# A helical minibinder at the histidine loop of a CENP-V/GFA protein

A histidine flanked by leucine and valine marks a surface loop of the target, a CENP-V/GFA domain-containing protein from Pseudomonadota. A 63-residue minibinder lays two helices against this loop and the surface beside it. Structures and outcomes are computed, not measured, so every verdict on binding is a prediction from a modelled interface.

Target sequence: MTTYPGSCHCGAIKIAYTTDKAPEAMRVGRCACSFCRRHGARTSGDPAGSVEFRAEPGSLSRYRFGLGITDYLLCAKCGTYVGAVMPDDNGQESGQLGIVNVNSLDIRDTFDPAPPLHVYDGEDEARRRARRRKFWMKTTVIA

Starting binder: HYSPERLEILSFLNDLYNDVFDIMEYYMEKLKKDPGNKKIKKIIETLKKILKIINAIRVFLAQ

The two are predicted to dock like this:
């Protein structure tokens, strides 16, 4: 297991992405939704890995839209989109799944600048949760 | 916004992409255990080409 560090632009949110995959083996993609396209986001998850988002007090903004089951994590100071989290089906944060925006990792320049595009716009809540249980990862948010 | 038919095709392509990627990961793990295996390397290269084709179709349909 290797931990890949990162942060938002101003440093108020620190990221620790832990995985046994080398950067070239990571599953990295783009979501076609209008939020992700506006951010130019490249995201990654590993169901065998984990991610921690550690935010200084008052520095974490949580944005929701669409199905309302996802917190999109932005730095309230600099506006950087750092990752997304979904609480588990029972609302318990201990089973929280997430992904990281690899644009905010220190190794960001090692990734494909135009990774594969995924379109999820047609998913209902049940399908979205099922897909994320397969591909998203254990996530801790300390704010 | 996408028509219901286009969404169905895009959803199928998402699933297909991920299934092919899972197969590629399986062979990448096998290659770690047998690093000189030219047949496994060729399988991985072919799967990468398939992934590129699926993605090109998704990019076209997502416009």
């Amino acid at each position: 297991m290797t931990t890949y560090p990162g942060s938002c632009h101003c440093g108020a949110i620190k990221i620790a992405y832990t995985t046994d995959k080398a950067p070239e083996a990571m599953r990295v993609g783009r979501c076609a939704c209008s939020f992700c396209r506006r951010h130019g986001a490249r995201t990654s998850g590993d169901p065998a890995g984990s991610v921690e988002f550690r935010a200084e007090p008052g520095s974490l903004s949580r944005y929701r839209f669409g199905l309302g089951i996802t917190d999109y994590l932005l730095c309230a100071k600099c506006g950087t989109y750092v990752g997304a989290v979904m609480p588990d089906d029972n609302g318990q944060e201990s089973g929280q799944l997430g992904i990281v925006n690899v644009n905010s990792l220190d190794i960001r320049d090692t990734f494909d600048p135009a990774p594969p595009l995924h379109v999820y716009d047609g998913e209902d809540e049940a399908r979205r949760r099922a897909r994320r249980r397969k591909f998203w990862m254990k996530t801790t948010v300390i704010a | 916004h996408y028509s219901p038919e286009r969404l169905e095709i895009l959803s199928f392509l998402n699933d297909l992409y991920n299934d092919v990627f899972d197969i590629m990961e399986y062979y990448m793990e096998k290659l770690k255990k047998d690093p000189g295996n030219k047949k496994i390397k060729k399988i991985i290269e072919t799967l990468k080409k398939i992934l590129k084709i699926i993605n090109a179709i998704r990019v076209f349909l997502a416009q």

The histidine is His118, and the binder follows its loop from Pro116 to Gly122. All mutations are in the binder. Each variant is built on and compared with the reference, the best design so far, which is initially the starting binder.

## Polar contacts and the edges of the loop

The first variant combines p.Asn14Met and p.Asp22Leu in helix 1, and predicted affinity falls. In the reference, Asn14 hydrogen-bonds to the backbone of target Val119, while Asp22 forms salt bridges with the target's Arg27 and Lys134. Neither nonpolar replacement offers that chemistry, but the variant cannot be placed reliably and the two effects cannot be separated.

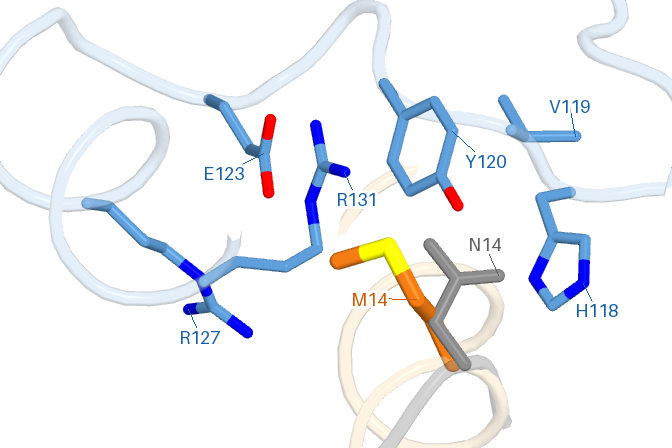
The p.Asn14Met site, with the old side chain in gray, the new one in orange and target residues, including His118 and Val119, in blue. These views use one predicted model apiece and draw its polar contacts as dashes; the discussion ignores those that don't recur across predictions.

With p.Asn18Tyr, midway along helix 1, the design comes out far behind in the prediction. Asn18 hydrogen-bonds to target Arg27 and rests against target Phe135. The tyrosine variant has no dependable docking geometry; its ring may be a poor fit where a compact amide sits.

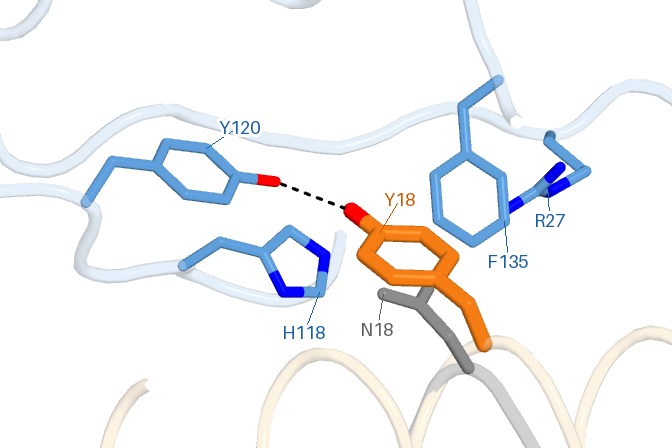
Mutation p.Asn18Tyr beside target Arg27, His118, Tyr120 and Phe135.

At the end of helix 2, p.Ala62Gln is predicted to be tolerated, without gain. Alanine only grazes the target, whereas glutamine contacts its Leu117 and Val119 and hydrogen-bonds to the Leu117 backbone. However, binder Asn55 and Arg58 lose their bonds to that backbone, and Arg58 stops packing against His118. The gains and losses appear to cancel, and alanine stays.

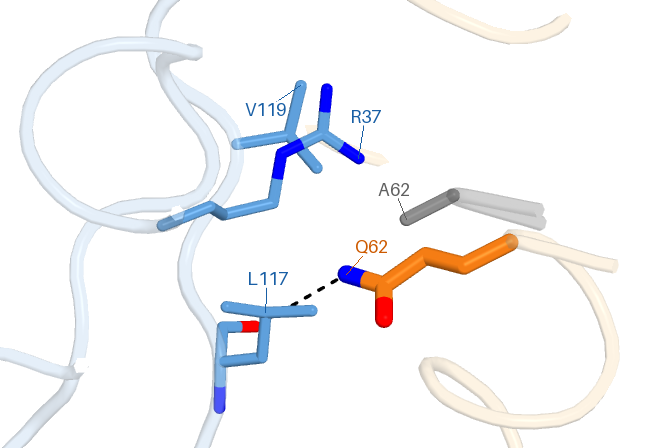
Mutation p.Ala62Gln with target Arg37, Leu117 and Val119.

Predicted affinity falls with p.Ser11Val in helix 1. The serine hydroxyl bonds to target Arg127, and valine's contacts are uncertain. The missing hydroxyl need not be the cause, since valine also adds branched bulk and is a poor helix former.

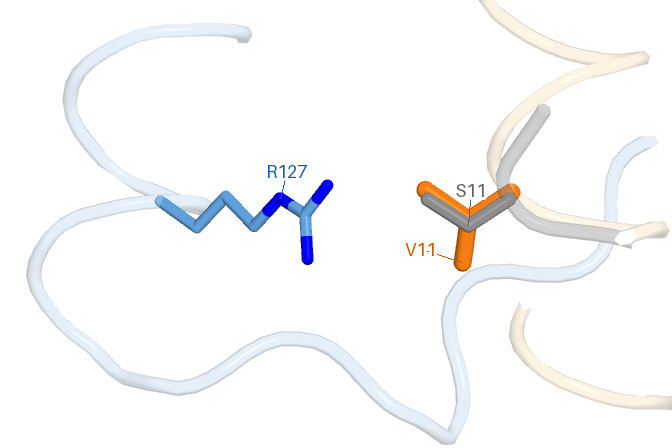
Mutation p.Ser11Val near target Arg127.

The helix 1 pair p.Leu7His and p.Phe21Asp is predicted to be severely damaging. Leu7 normally lies against target Asp121 and Gly122, and Phe21 against target Arg27. No trustworthy complex emerges. Making both hydrophobic contacts polar is a plausible cause, though either mutation could dominate.

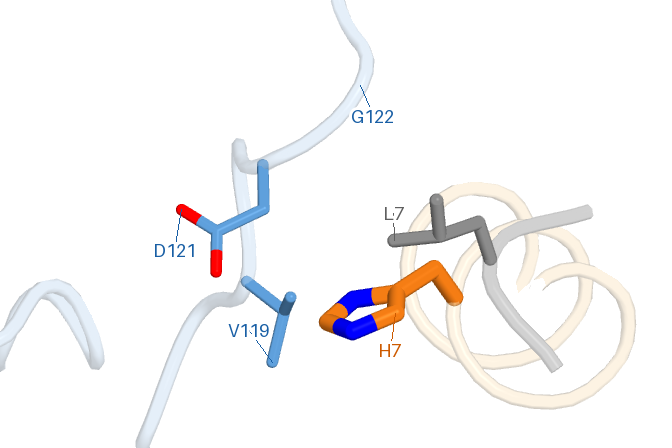
Mutation p.Leu7His alongside target Val119, Asp121 and Gly122.

## Helix 1 and the N-terminal loop

Farther along helix 1, p.Glu25Leu comes out ahead in the prediction and becomes the reference. Glutamate's salt bridges with target Lys21 and Arg27 give way to leucine packing against target Ala25, and binder Asp15 also loses its bridge to target Arg127. Exposed ion pairs compete with water and often contribute little, so covering a small nonpolar patch may be worth more here.

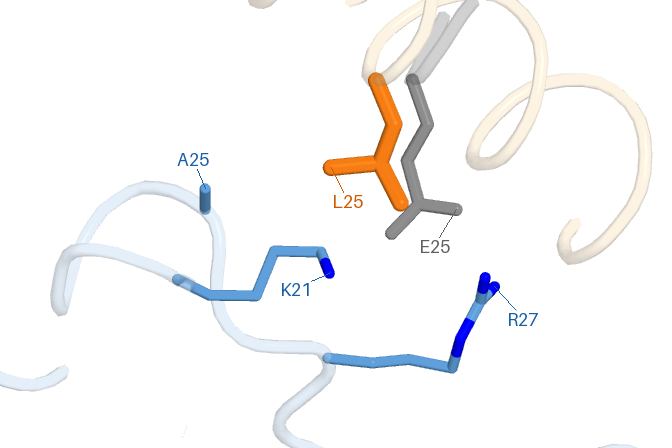
Mutation p.Glu25Leu with target Lys21, Ala25 and Arg27.

In the binder's N-terminal loop, p.Tyr2Ile leaves predicted affinity about level and is not kept. Tyrosine leans on target Val119, which isoleucine merely brushes, suggesting that this peripheral contact matters little.

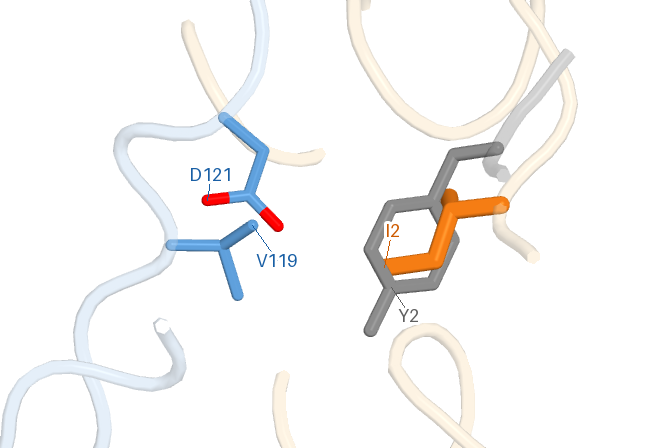
Mutation p.Tyr2Ile near target Val119 and Asp121.

When p.Tyr2Phe is combined with p.Phe21Ile, predicted affinity falls steeply. The original rings meet target Val119 and Arg27 respectively, and the new arrangement is unresolved. Because position 2 accepts isoleucine, suspicion rests on position 21, where a flat ring may cover arginine better than a branched chain can.

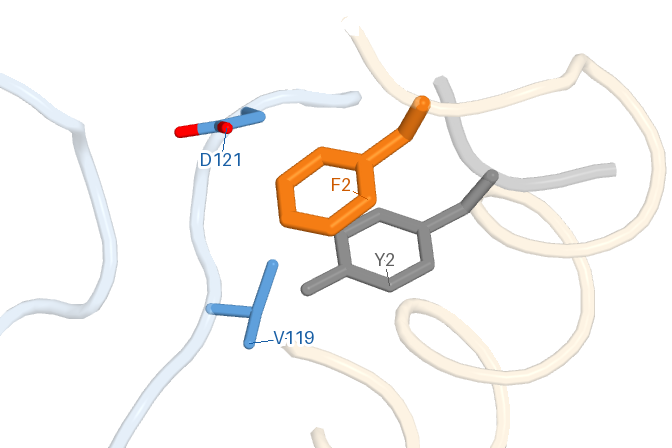
Mutation p.Tyr2Phe beside target Val119 and Asp121.

The variant carrying p.Asn18Ile comes out far behind in the prediction. Its placement is uncertain, but isoleucine cannot reproduce the asparagine's hydrogen bond to target Arg27. Extra hydrophobicity near target Phe135 apparently does not compensate.

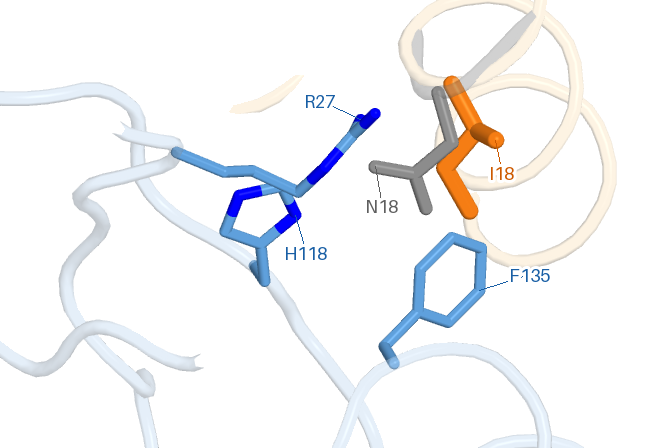
Mutation p.Asn18Ile among target Arg27, His118 and Phe135.

Near the start of helix 1, p.Leu7Lys is predicted to be damaging. In the current reference, leucine sits against target Gly122; for lysine, no clear binding mode is found. A flexible, charged chain may cover this stretch of backbone less well.

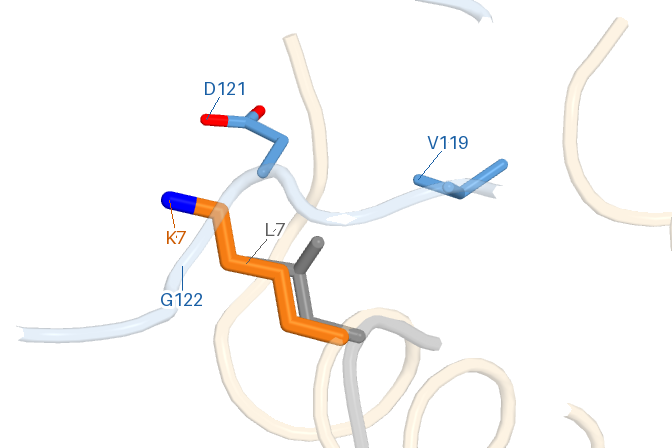
Mutation p.Leu7Lys with target Val119, Asp121 and Gly122.

Predicted affinity also falls with p.Thr in this place, the mutation p.Leu7Thr. Threonine keeps the contact with target Gly122, so the contacts alone do not explain the decline. Leucine's larger nonpolar surface or its stronger helix preference could account for it.

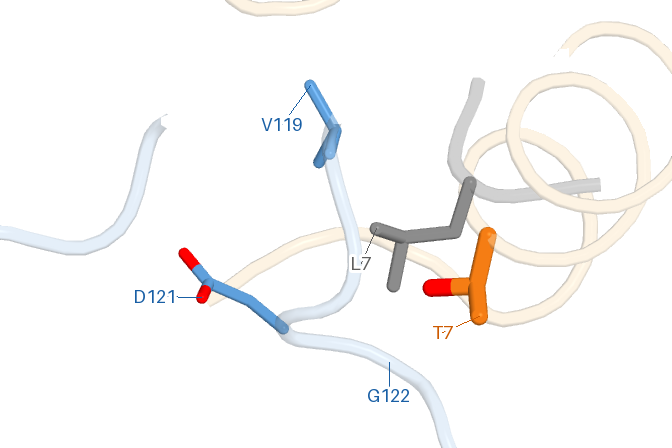
Mutation p.Leu7Thr next to target Val119, Asp121 and Gly122.

Mutation p.Asn18Phe puts the design behind in the prediction. A phenyl ring might in principle pair with target Phe135, but no convincing complex supports this. Like tyrosine and isoleucine, it removes the small amide that bonds to target Arg27, which is a likely common cause.

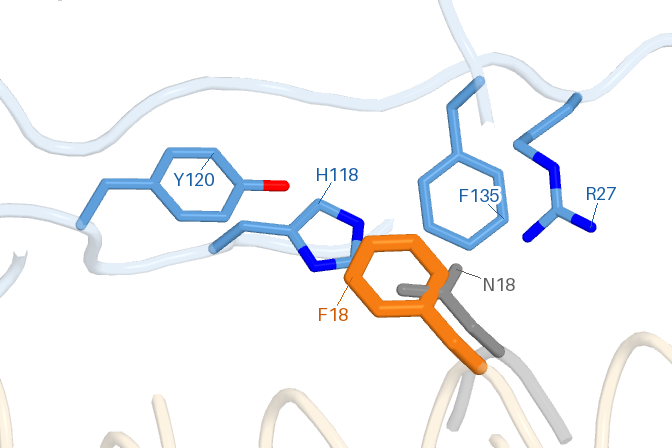
Mutation p.Asn18Phe amid target Arg27, His118, Tyr120 and Phe135.

## The binder face around the His118 loop

In helix 2, p.Asn55Leu is predicted to be strongly damaging. Asn55 lies against target Pro116 and hydrogen-bonds to the backbone of target Leu117. Leucine's contacts cannot be established, but it is of broadly similar size, so the loss of polarity beside the target backbone is a reasonable explanation.

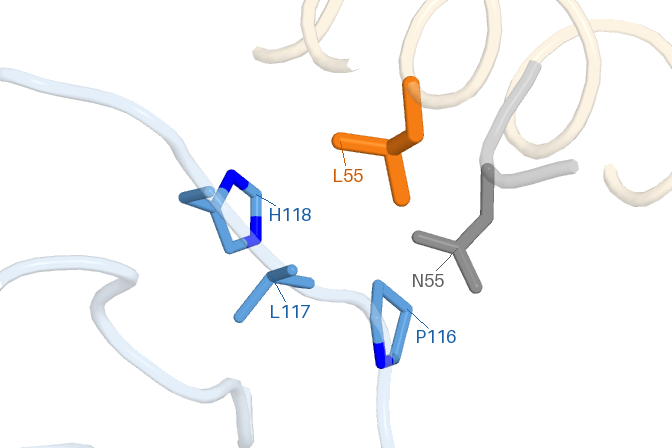
Mutation p.Asn55Leu beside target Pro116, Leu117 and His118.

With p.Asn18Leu, predicted affinity falls sharply. Again the binder has no reliable position. Leucine is the closest in shape to asparagine of the replacements tried here, which strengthens the inference that target Arg27 needs a polar partner at this spot.

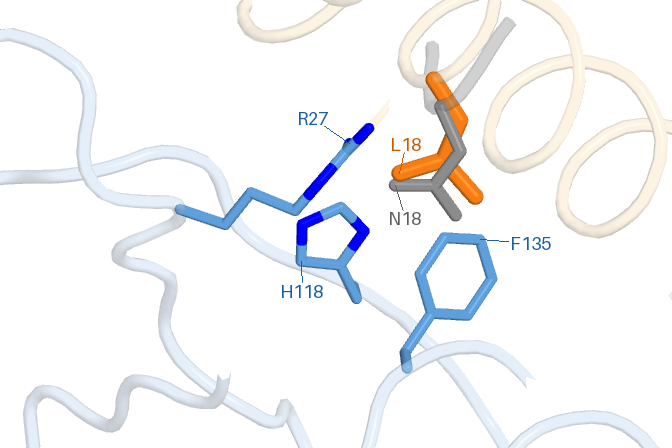
Mutation p.Asn18Leu near target Arg27, His118 and Phe135.

On its own, p.Tyr2Phe is predicted to be neutral, and the reference is unchanged. Phenylalanine only skims target Val119 and Asp121, where tyrosine rests on Val119. The steep loss in the earlier pairing therefore most likely comes from p.Phe21Ile.

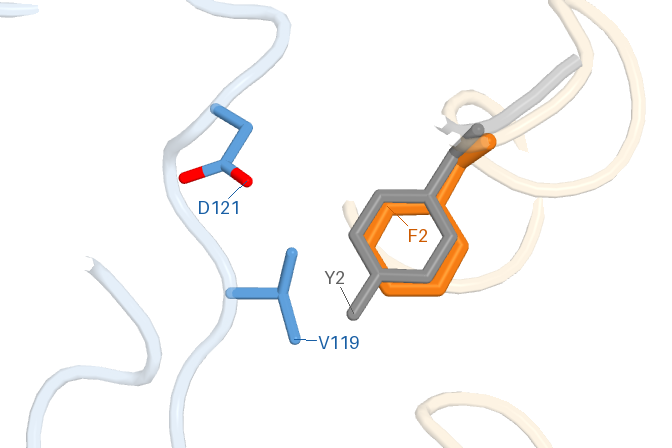
Mutation p.Tyr2Phe with target Val119 and Asp121.

Together, p.Ser11Ala and p.Tyr17Phe in helix 1 are predicted to be advantageous, and both enter the reference. Ala11 gives up the bond to target Arg127 and makes no lasting contact. Phe17 preserves the ring's packing against target Pro116 and His118, while binder Tyr2 gains a contact with target Asp121. Alanine may stabilize the helix, and phenylalanine may avoid burying an unpaired hydroxyl, but neither mutation can be credited separately.

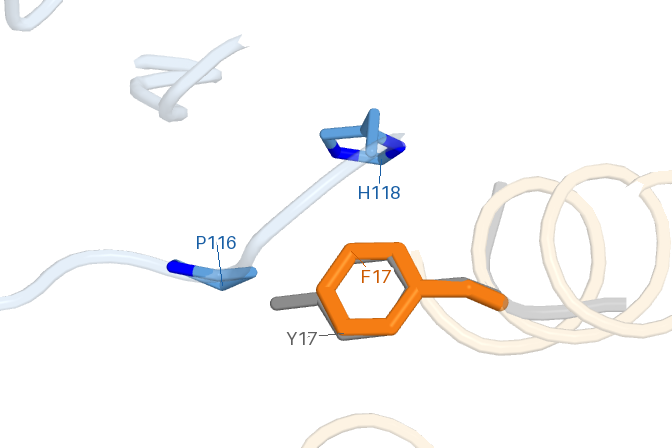
Mutation p.Tyr17Phe alongside target Pro116 and His118.

The p.Asn14Ile variant comes out far behind in the prediction. Isoleucine has no side-chain group to replace the bond to the backbone of target Val119, and its contacts remain undefined. As with the earlier methionine-containing pair, the outcome is consistent with a need for hydrogen bonding here.

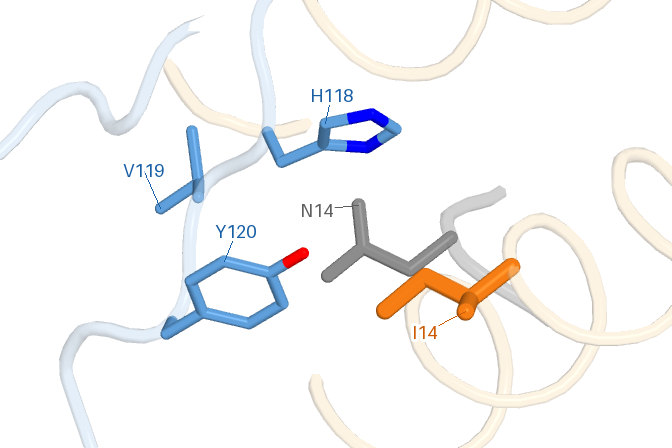
Mutation p.Asn14Ile near target His118, Val119 and Tyr120.

With p.Arg58Lys in helix 2, predicted affinity rises markedly, and the mutation is kept. Like arginine, lysine bonds to the backbone of target Leu117 and both bonds to and lies against His118. The differences lie elsewhere: binder Asn14 gains a hydrogen bond and packing with His118, while Tyr2 loses its contact with target Asp121. The slimmer cation may leave room for Asn14 and the histidine to meet.

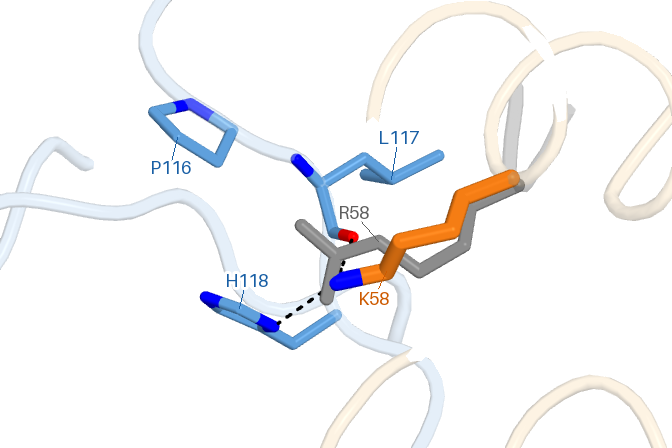
Mutation p.Arg58Lys with target Pro116, Leu117 and His118.

## The interface as a whole

The best design carries p.Ser11Ala, p.Tyr17Phe, p.Glu25Leu and p.Arg58Lys. It comes out far ahead of the starting binder in the prediction, and its interface is modelled with confidence.

Final binder: HYSPERLEILAFLNDLFNDVFDIMLYYMEKLKKDPGNKKIKKIIETLKKILKIINAIKVFLAQ

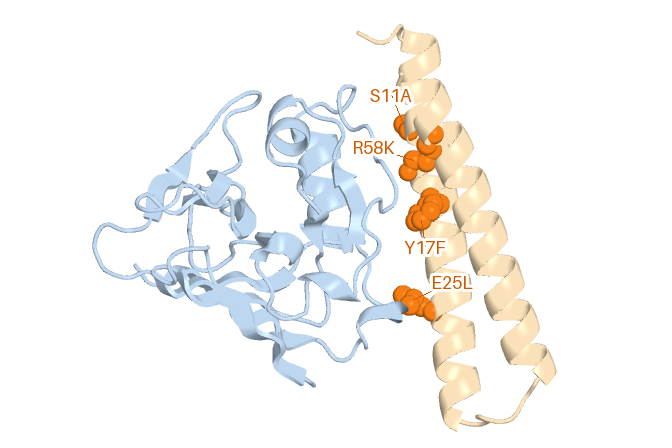
The final complex, with the target in pale blue, the binder in pale orange and side chains that differ from the start as orange spheres.

The predictions favor a binder that meets the target loop with well-fitted polar groups: asparagine at 14 for the Val119 backbone and His118, asparagine at 55 for the Leu117 backbone, and lysine rather than arginine at 58 for that backbone and His118. Target Arg27 is best served, among the variants tried, by asparagine at 18 and an aromatic ring at 21. Binder Asp22 adds a salt bridge to it, though that residue is never tested alone.

Around these contacts, the predictions favor nonpolar side chains: leucine at 7 against target Gly122, leucine at 25 against target Ala25, and phenylalanine at 17 together with alanine at 11. Binder Leu10, Met28 and Val59 supply further, untested packing, while positions 2 and 62 accept the changes tried without benefit. The changes to avoid, by these predictions, are hydrophobic replacements for the asparagines at 14, 18 and 55, loss of the ring at 21, polar or charged residues at 7, and valine at 11.